# Nanobody Variants Against a TssQ Family Lipoprotein

The surface this nanobody covers is a patch of helices and loops, mixing aromatic, aliphatic and polar side chains. It belongs to a TssQ family T6SS-associated lipoprotein from a Rhodocyclaceae bacterium. All structures and changes in binding here come from computation, not experiment.

Target sequence: MNFRLCRRVGTALIVLLLSACAARQGAAPVVDLGRNWQTAQLALEQGRQRYEQGRFDQAVMWLDEALTLGLRNTEDNVEAHKLAAFIACVQSRPDDCRRHFGELLAIDPDFELARAEVGHPMWGPVFREVKRSATAR

Starting binder: QVQLQESGGGLVQAGGSLRLSCAASGFTISRYDVGWYRQAPGKEREFVAWITLFGNTKYADSVKGRFTISRDNAKNTVYLQMNSLKPEDTAVYYCARYKIKFISGDFYWGQGTQVTVSS

Structure prediction before any mutation:
């Protein structure tokens, strides 16, 4: 945990605190949260890179991994779903494309595609339709 | 230098056929989504046909069944076969590419080729 916990317990527990702090610091921080969110961020970065390279089967694998591991912030979750939707639409998987846009809009209902993105013939119409349906609620 | 060069336009009678070509230079066309748009005088540019880098196609309702988009990666060229042409198909036809990018994709446009369908 943090050093404040070891300090707060006071002098009466100096011996016990030193033993407990050493045991806790050696075990807990190395194993848990830092590893999961860092791994999710690395997966998202790999997904971005594969997407830019046009290696969409690999990009989808990395994006799915990032979403499964759990991305920390809204922006990264929205991005992962956006790229997955784009890939699905250009691969003629419109149900997956709609699903990812639906998940995206559930996270950020005010999200808009960039002007050049919304003009894309494969995913632009799908996004507008999903957004219209979500807004009707 | 990146270039899209359209060809194959011209004057044709209603019911006739034309094949437009979009030859790419300075880049490999197989790495892009590519398509055709058209603009009639006094109208906005409208979507006609699209082919993704995976070969999947989409058509505007007004041309479906009459127009066919295809890709020849060996020739670095995309084609639009236009059959059963109508006077309403009269327009400047533009080839366009779209590069799928993380930050923002972008369109690159050719110069256009005139198609005129006489009644």
């Amino acid at each position: 945990m943090n050093f404040r916990l070891c300090r707060r317990v006071g002098t009466a527990l100096i011996v016990l605190l030193l033993s407990a702090c050493a045991a806790r610091q050696g075990a807990a921080p190395v194993v848990d949260l830092g590893r999961n969110w860092q791994t999710a961020q690395l997966a998202l970065e790999q997904g971005r890179q594969r997407y830019e390279q046009g290696r969409f089967d690999q990009a989808v694998m990395w994006l799915d991994e990032a979403l499964t591991l759990g991305l920390r912030n809204t922006e990264d979750n929205v991005e992962a779903h956006k790229l997955a939707a784009f890939i699905a639409c250009v691969q003629s998987r419109p149900d997956d494309c709609r699903r990812h846009f639906g998940e995206l809009l559930a996270i950020d209902p005010d999200f808009e595609l960039a002007r050049a993105e919304v003009g894309h013939p494969m995913w632009g119409p799908v996004f507008r339709e999903v957004k219209r349906s979500a807004t009707a609620r | 230098q990146v270039q899209l060069q359209e060809s194959g336009g011209g004057l044709v009678q209603a019911g006739g056929s034309l094949r437009l070509s979009c030859a790419a230079s300075g880049f490999t066309i197989s790495r892009y989504d590519v398509g055709w748009y058209r603009q009639a005088p006094g109208k906005e540019r409208e979507f006609v046909a699209w082919i993704t880098l995976f070969g999947n196609t989409k058509y505007a309702d007004s041309v479906k069944g009459r127009f066919t988009i295809s890709r020849d990666n060996a020739k670095n060229t995309v084609y639009l076969q236009m059959n059963s042409l109508k006077p309403e198909d009269t327009a400047v036809y533009y080839c366009a590419r779209y590069k799928i990018k993380f930050i923002s994709g972008d369109f690159y446009w050719g110069q256009g080729t005139q198609v005129t369908v006489s009644s």

Every substitution is made in the binder. Each variant is built from and compared with the reference, the best design so far, which is initially the starting binder.

## 1. D33→S and F102→Y

Problem: In CDR1, D33 hydrogen-bonds to target H120. In CDR3, F102 contacts target R48, E79 and L83, and its backbone bonds to target E52. Is the binder predicted to be worse after D33→S and F102→Y?

Solution: Yes, it is predicted to bind worse, and the reference stays. No reliable pose emerges. Serine may be too short to reach the histidine, but the two effects cannot be separated.

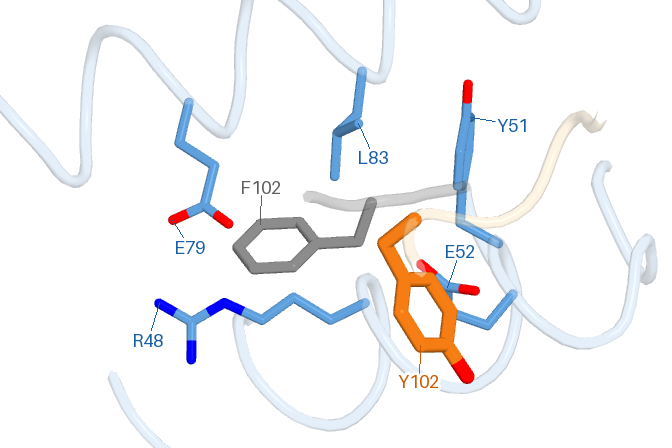
F102→Y laid onto the earlier pose, with the old side chain gray, the new one orange, and target residues including R48, E79 and L83 blue. Dashes in these pictures mark polar contacts in a single prediction; the text goes by what most predictions agree on, which may be fewer bonds.

## 2. K101→R

Problem: K101 in CDR3 rests against target E52. Is modelled binding diminished in the K101→R variant?

Solution: No; it is greatly enhanced in the model, and this becomes the reference. R101 lies against target G54 and F56, where its flat guanidinium group may suit the aromatic ring. Nearby, I100 gains a backbone hydrogen bond to target Y51, while F102 loses its own to target E52.

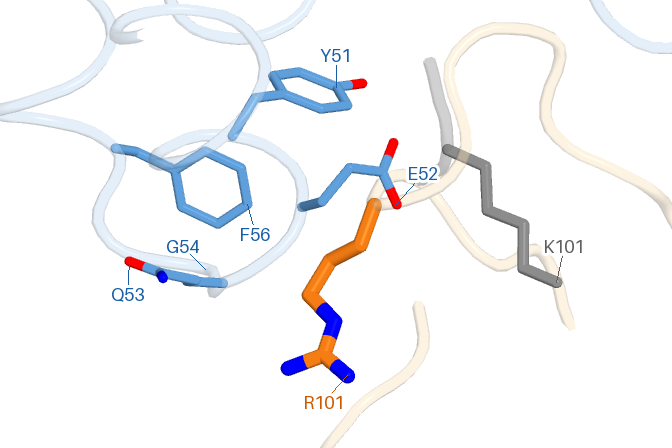
K101→R beside target E52, G54 and F56.

## 3. F102→Y and I103→P

Problem: F102 now only grazes target Y51 and E52. Its neighbor I103 contacts target R48 and L83, with a backbone bond to target E52. What happens to predicted affinity with F102→Y and I103→P?

Solution: Predicted affinity rises sharply, and both substitutions carry forward. Y102 hydrogen-bonds to target R48 and E79, contacts target L83 and takes over the backbone bond. P103 brushes target K82 and E117, and binder S104 bonds to the latter. The added hydroxyl and a stiffer loop may both contribute.

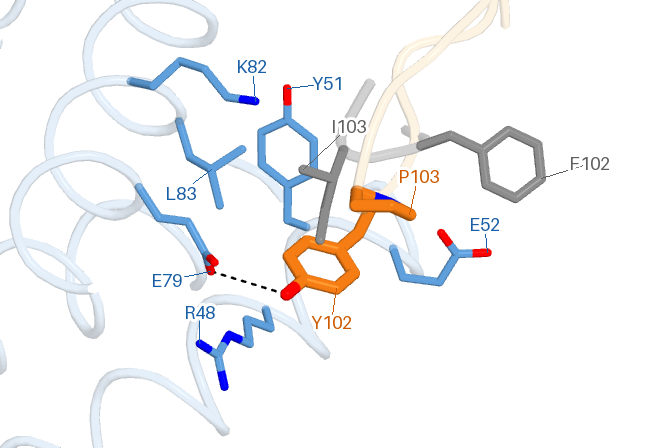
F102→Y and I103→P near target R48, E52, E79 and K82.

## 4. K58→G

Problem: K58 in CDR2 hydrogen-bonds to the backbone of target P121 and lies along target M122. Does K58→G make a worse binder in the model?

Solution: Yes, it is predicted to bind far worse and is dropped. Its placement is uncertain, but glycine has no side chain to supply either contact.

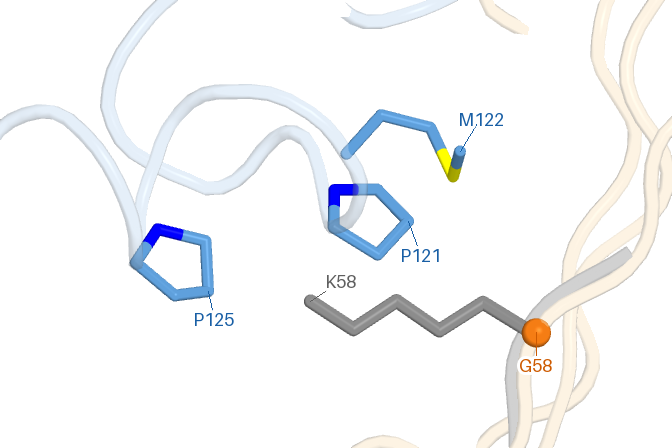
K58→G laid onto the earlier pose, by target P121 and M122.

## 5. D33→E and Y102→P

Problem: D33 bonds to target H120, and Y102 to target R48, E52 and E79. Is computed binding diminished with D33→E and Y102→P?

Solution: Yes, computed binding is diminished, so neither is kept. E33 preserves the histidine bond, while P102 touches target Y51 and E52 without hydrogen bonds. Proline, lacking both hydroxyl and backbone NH, is the likelier cause, though it is not tested alone.

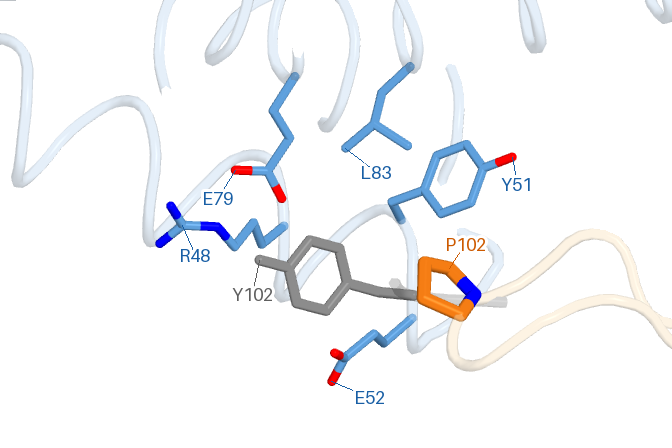
Y102→P with target R48, Y51, E52 and E79.

## 6. T52→L

Problem: T52 in CDR2 sits against target V90 and M122 and hydrogen-bonds to the valine's backbone. What happens to expected affinity when T52→L is introduced?

Solution: Expected affinity falls steeply, and threonine stays. The model finds no dependable pose. Leucine cannot make the side-chain bond and is probably too bulky here.

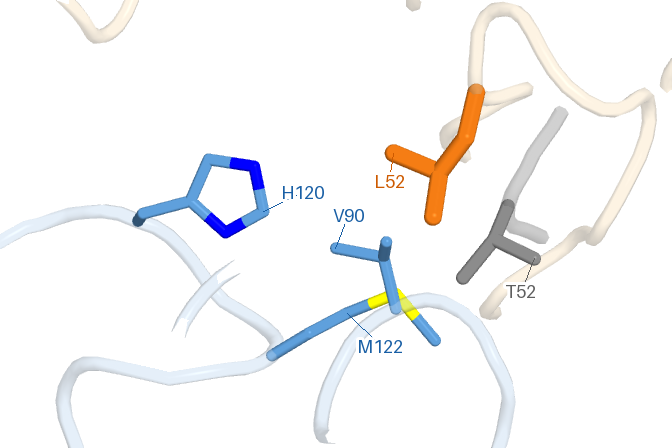
T52→L near target V90, H120 and M122.

## 7. N56→I

Problem: N56 in CDR2 hydrogen-bonds to target S92 and the backbone of target V90. Is the N56→I variant predicted to bind worse than the reference?

Solution: No, predicted binding is about the same, and the reference is unchanged. I56 leans on target Q91 and S92, perhaps offsetting the lost bonds with packing.

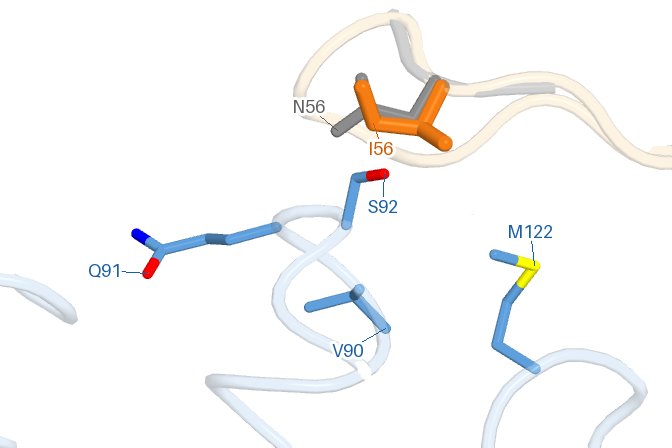
N56→I beside target V90, Q91 and S92.

## 8. K58→M

Problem: K58 reaches target M122 and the backbone of target P121. Is modelled binding diminished in the K58→M variant?

Solution: Yes, greatly diminished in the model, so lysine stays. No pose is trustworthy. Methionine offers similar length without the amine, so this result and the glycine one suggest that lysine's charged, hydrogen-bonding tip matters.

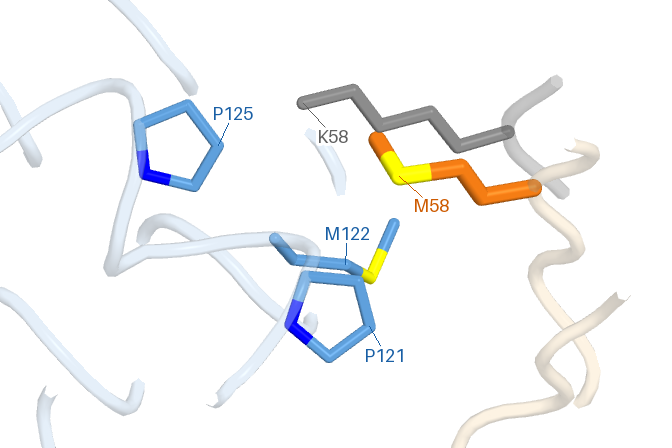
K58→M by target P121, M122 and P125.

## 9. Y98→D

Problem: Y98 in CDR3 nestles against target H120 and W123. How does computed affinity respond to Y98→D?

Solution: Computed affinity drops sharply, and the variant is set aside without a convincing pose. A small, charged side chain probably cannot replace a ring among these aromatic neighbors.

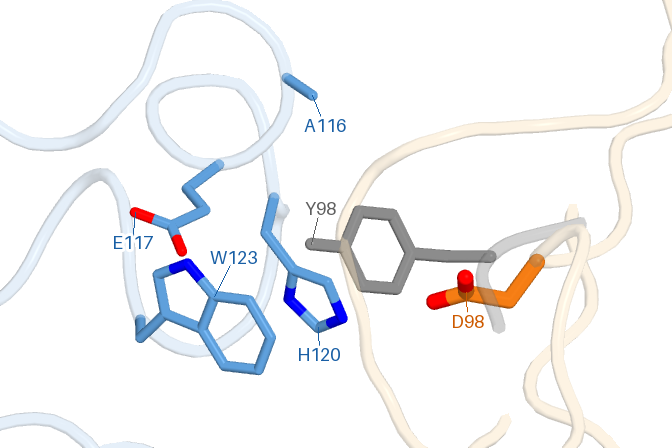
Y98→D near target H120 and W123.

## 10. F54→N and R101→A

Problem: F54 in CDR2 covers target F56, V90 and Q91, while R101 now only skims target Y51 and E52. Is the binder expected to be worse after F54→N and R101→A?

Solution: Yes, it is expected to bind far worse, and neither is kept. The pose is unresolved, and shrinking either side chain could be responsible.

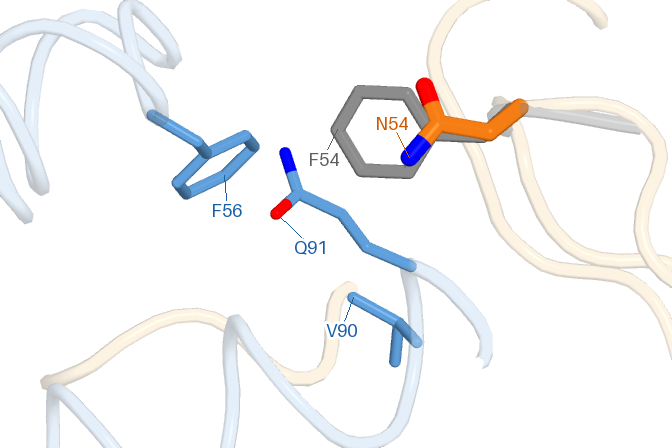
F54→N laid onto the earlier pose, by target F56, V90 and Q91.

## 11. F54→N

Problem: F54 has the same contacts with target F56, V90 and Q91. Is predicted binding diminished by F54→N alone?

Solution: Yes, predicted binding is greatly diminished, again with no reliable pose, and the reference stands. This substitution suffices for a large loss, probably because a small amide covers the nonpolar patch poorly.

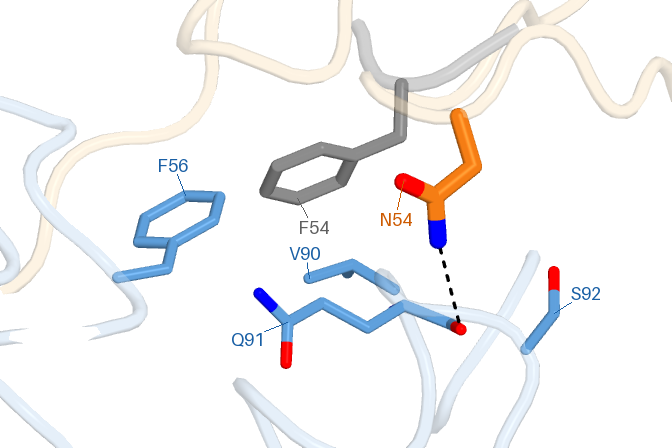
F54→N with target F56, V90 and Q91.

## 12. Y102→A

Problem: Y102 engages target R48, E52, E79 and L83. What happens to modelled affinity with Y102→A?

Solution: Modelled affinity falls, so tyrosine stays. A102 touches only target E52, and binder S104 loses its bond to target E117. Tyrosine's reach and hydrogen bonds appear useful.

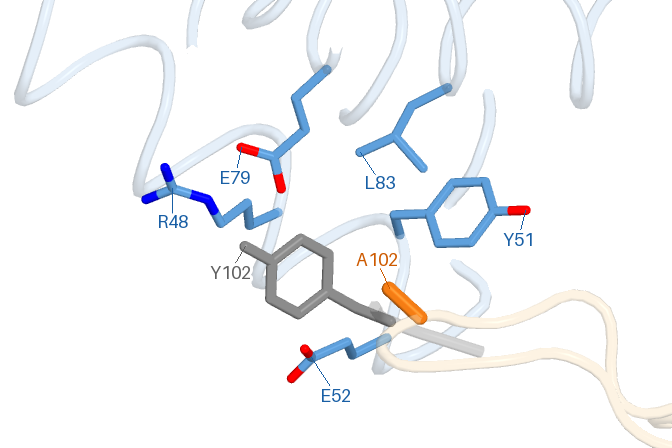
Y102→A near target R48, E52, E79 and L83.

## 13. R101→P and Y102→R

Problem: R101 lightly touches target Y51 and E52, and Y102 bonds to target R48, E52 and E79. Do R101→P and Y102→R make a worse binder in the model?

Solution: Yes, it is predicted to bind far worse and is discarded. P101 contacts target Y51 and E52. R102 meets target Y51, loses tyrosine's bonds and approaches the positive target K82. Charge repulsion and a constrained backbone may both play a part.

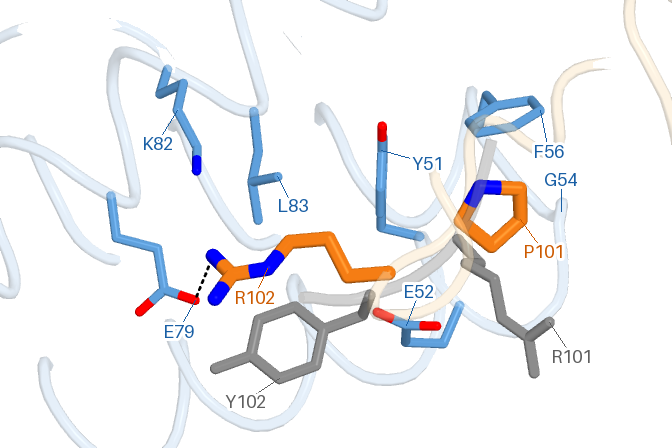
R101→P and Y102→R with target Y51, E52 and K82.

## 14. K99→N

Problem: K99 in CDR3 makes no consistent contact with the target. Is computed binding diminished in the K99→N variant?

Solution: No; computed binding is enhanced, giving a new reference. N99 has no lasting contact either, so direct contacts do not explain the gain. The loop may settle differently: I100 regains its backbone bond to target Y51 and R101 meets target E52, though some other contacts disappear.

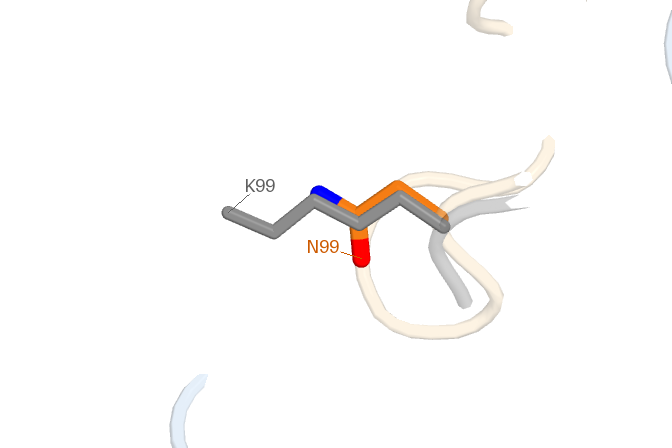
K99→N, with no target residue close enough to draw.

## 15. N56→I

Problem: In this reference, N56 still bonds to target S92 and the backbone of target V90. What happens to predicted affinity when N56→I is introduced here?

Solution: Predicted affinity holds roughly steady, and asparagine is retained. I56 again contacts target Q91 and S92, suggesting that packing can stand in for these bonds.

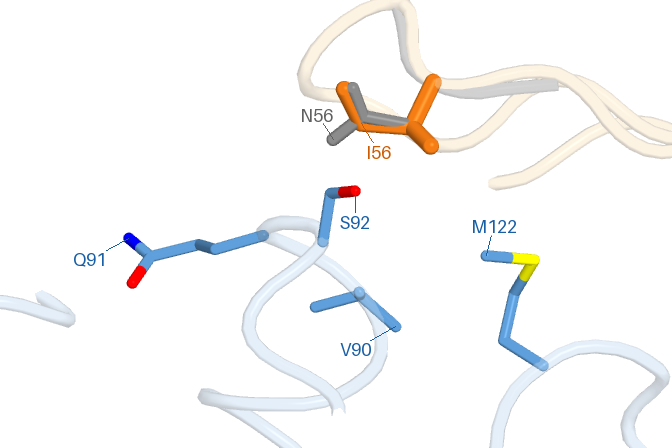
N56→I by target V90, Q91 and S92.

## 16. F54→N and P103→R

Problem: F54 covers target F56, V90 and Q91, and P103 now sits against target Y51, F86, E117 and W123. Is the binder predicted to be worse after F54→N and P103→R?

Solution: Yes, it binds worse in the model, and the reference stands. N54 hardly reaches its patch, while R103 trades proline's packing for a backbone bond to target K82. Lost nonpolar contact is a plausible cause, but arginine's own effect is not isolated.

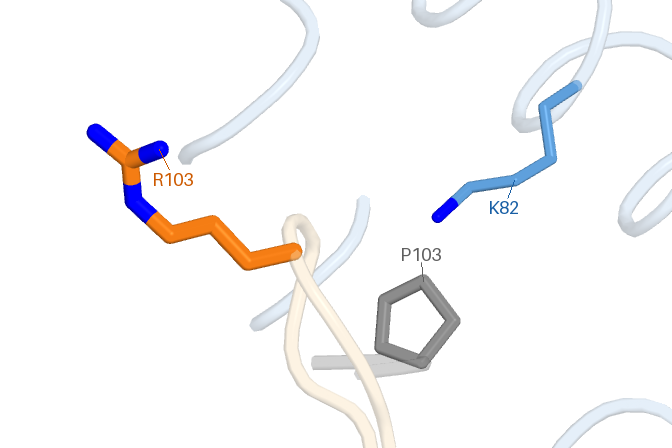
P103→R near target K82, with the old binder laid onto the new pose.

## 17. I100→Q

Problem: I100 in CDR3 contacts target V90 and W123, and its backbone bonds to target Y51. Is expected binding diminished in the I100→Q variant?

Solution: Yes, expected binding is greatly diminished, so isoleucine stays. Q100 keeps the backbone bond and tryptophan contact but loses target V90, and binder P103 loses target F86. A polar amide probably suits this hydrophobic site poorly.

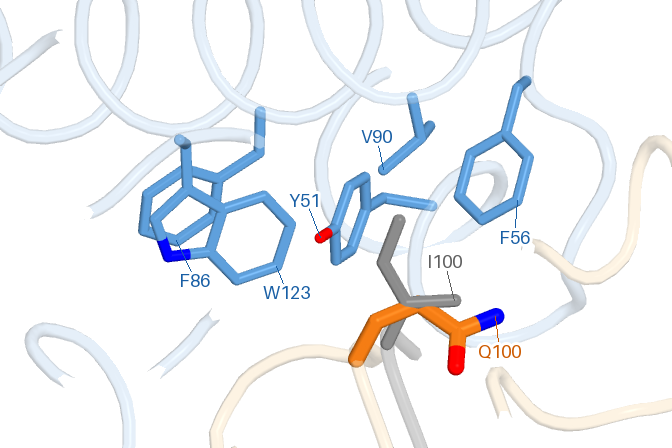
I100→Q among target Y51, F86, V90 and W123.

## What the target wants

The best design overall is variant 14, which carries K99→N, K101→R, F102→Y and I103→P. It is predicted to bind far better than the start, with a confidently modelled interface.

Final binder: QVQLQESGGGLVQAGGSLRLSCAASGFTISRYDVGWYRQAPGKEREFVAWITLFGNTKYADSVKGRFTISRDNAKNTVYLQMNSLKPEDTAVYYCARYNIRYPSGDFYWGQGTQVTVSS

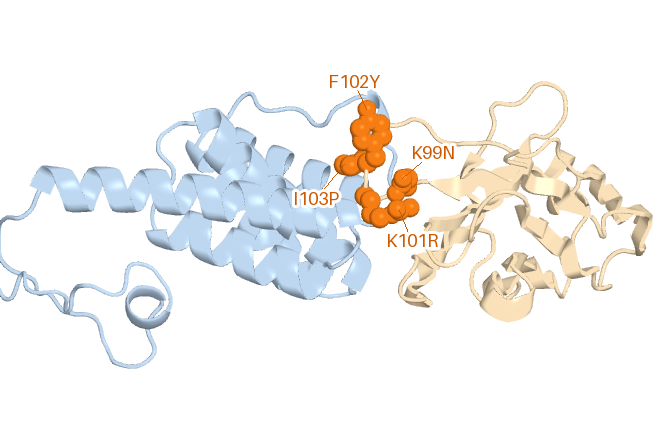
The final complex, with the target pale blue, the binder pale orange and side chains that differ from the start as orange spheres.

The predictions favor a binder with a hydrophobic core of contacts: aromatic F54 over target F56 and V90, aromatic Y98 beside target H120 and W123, and aliphatic I100 against target V90 and W123. They also favor small T52 and amine-tipped K58, both bonded to the target backbone. Binder D33, F47, W50 and L53 add contacts but are not tested individually, while position 56 accepts asparagine or isoleucine.

In CDR3, the predictions prefer N99, R101 and the pairing of Y102 with P103, although Y102 is not among the final model's main contacts. They argue against polar replacements at binder positions 54, 98 and 100, leucine at 52, losing the amine at 58, and trimming the tyrosine at 102.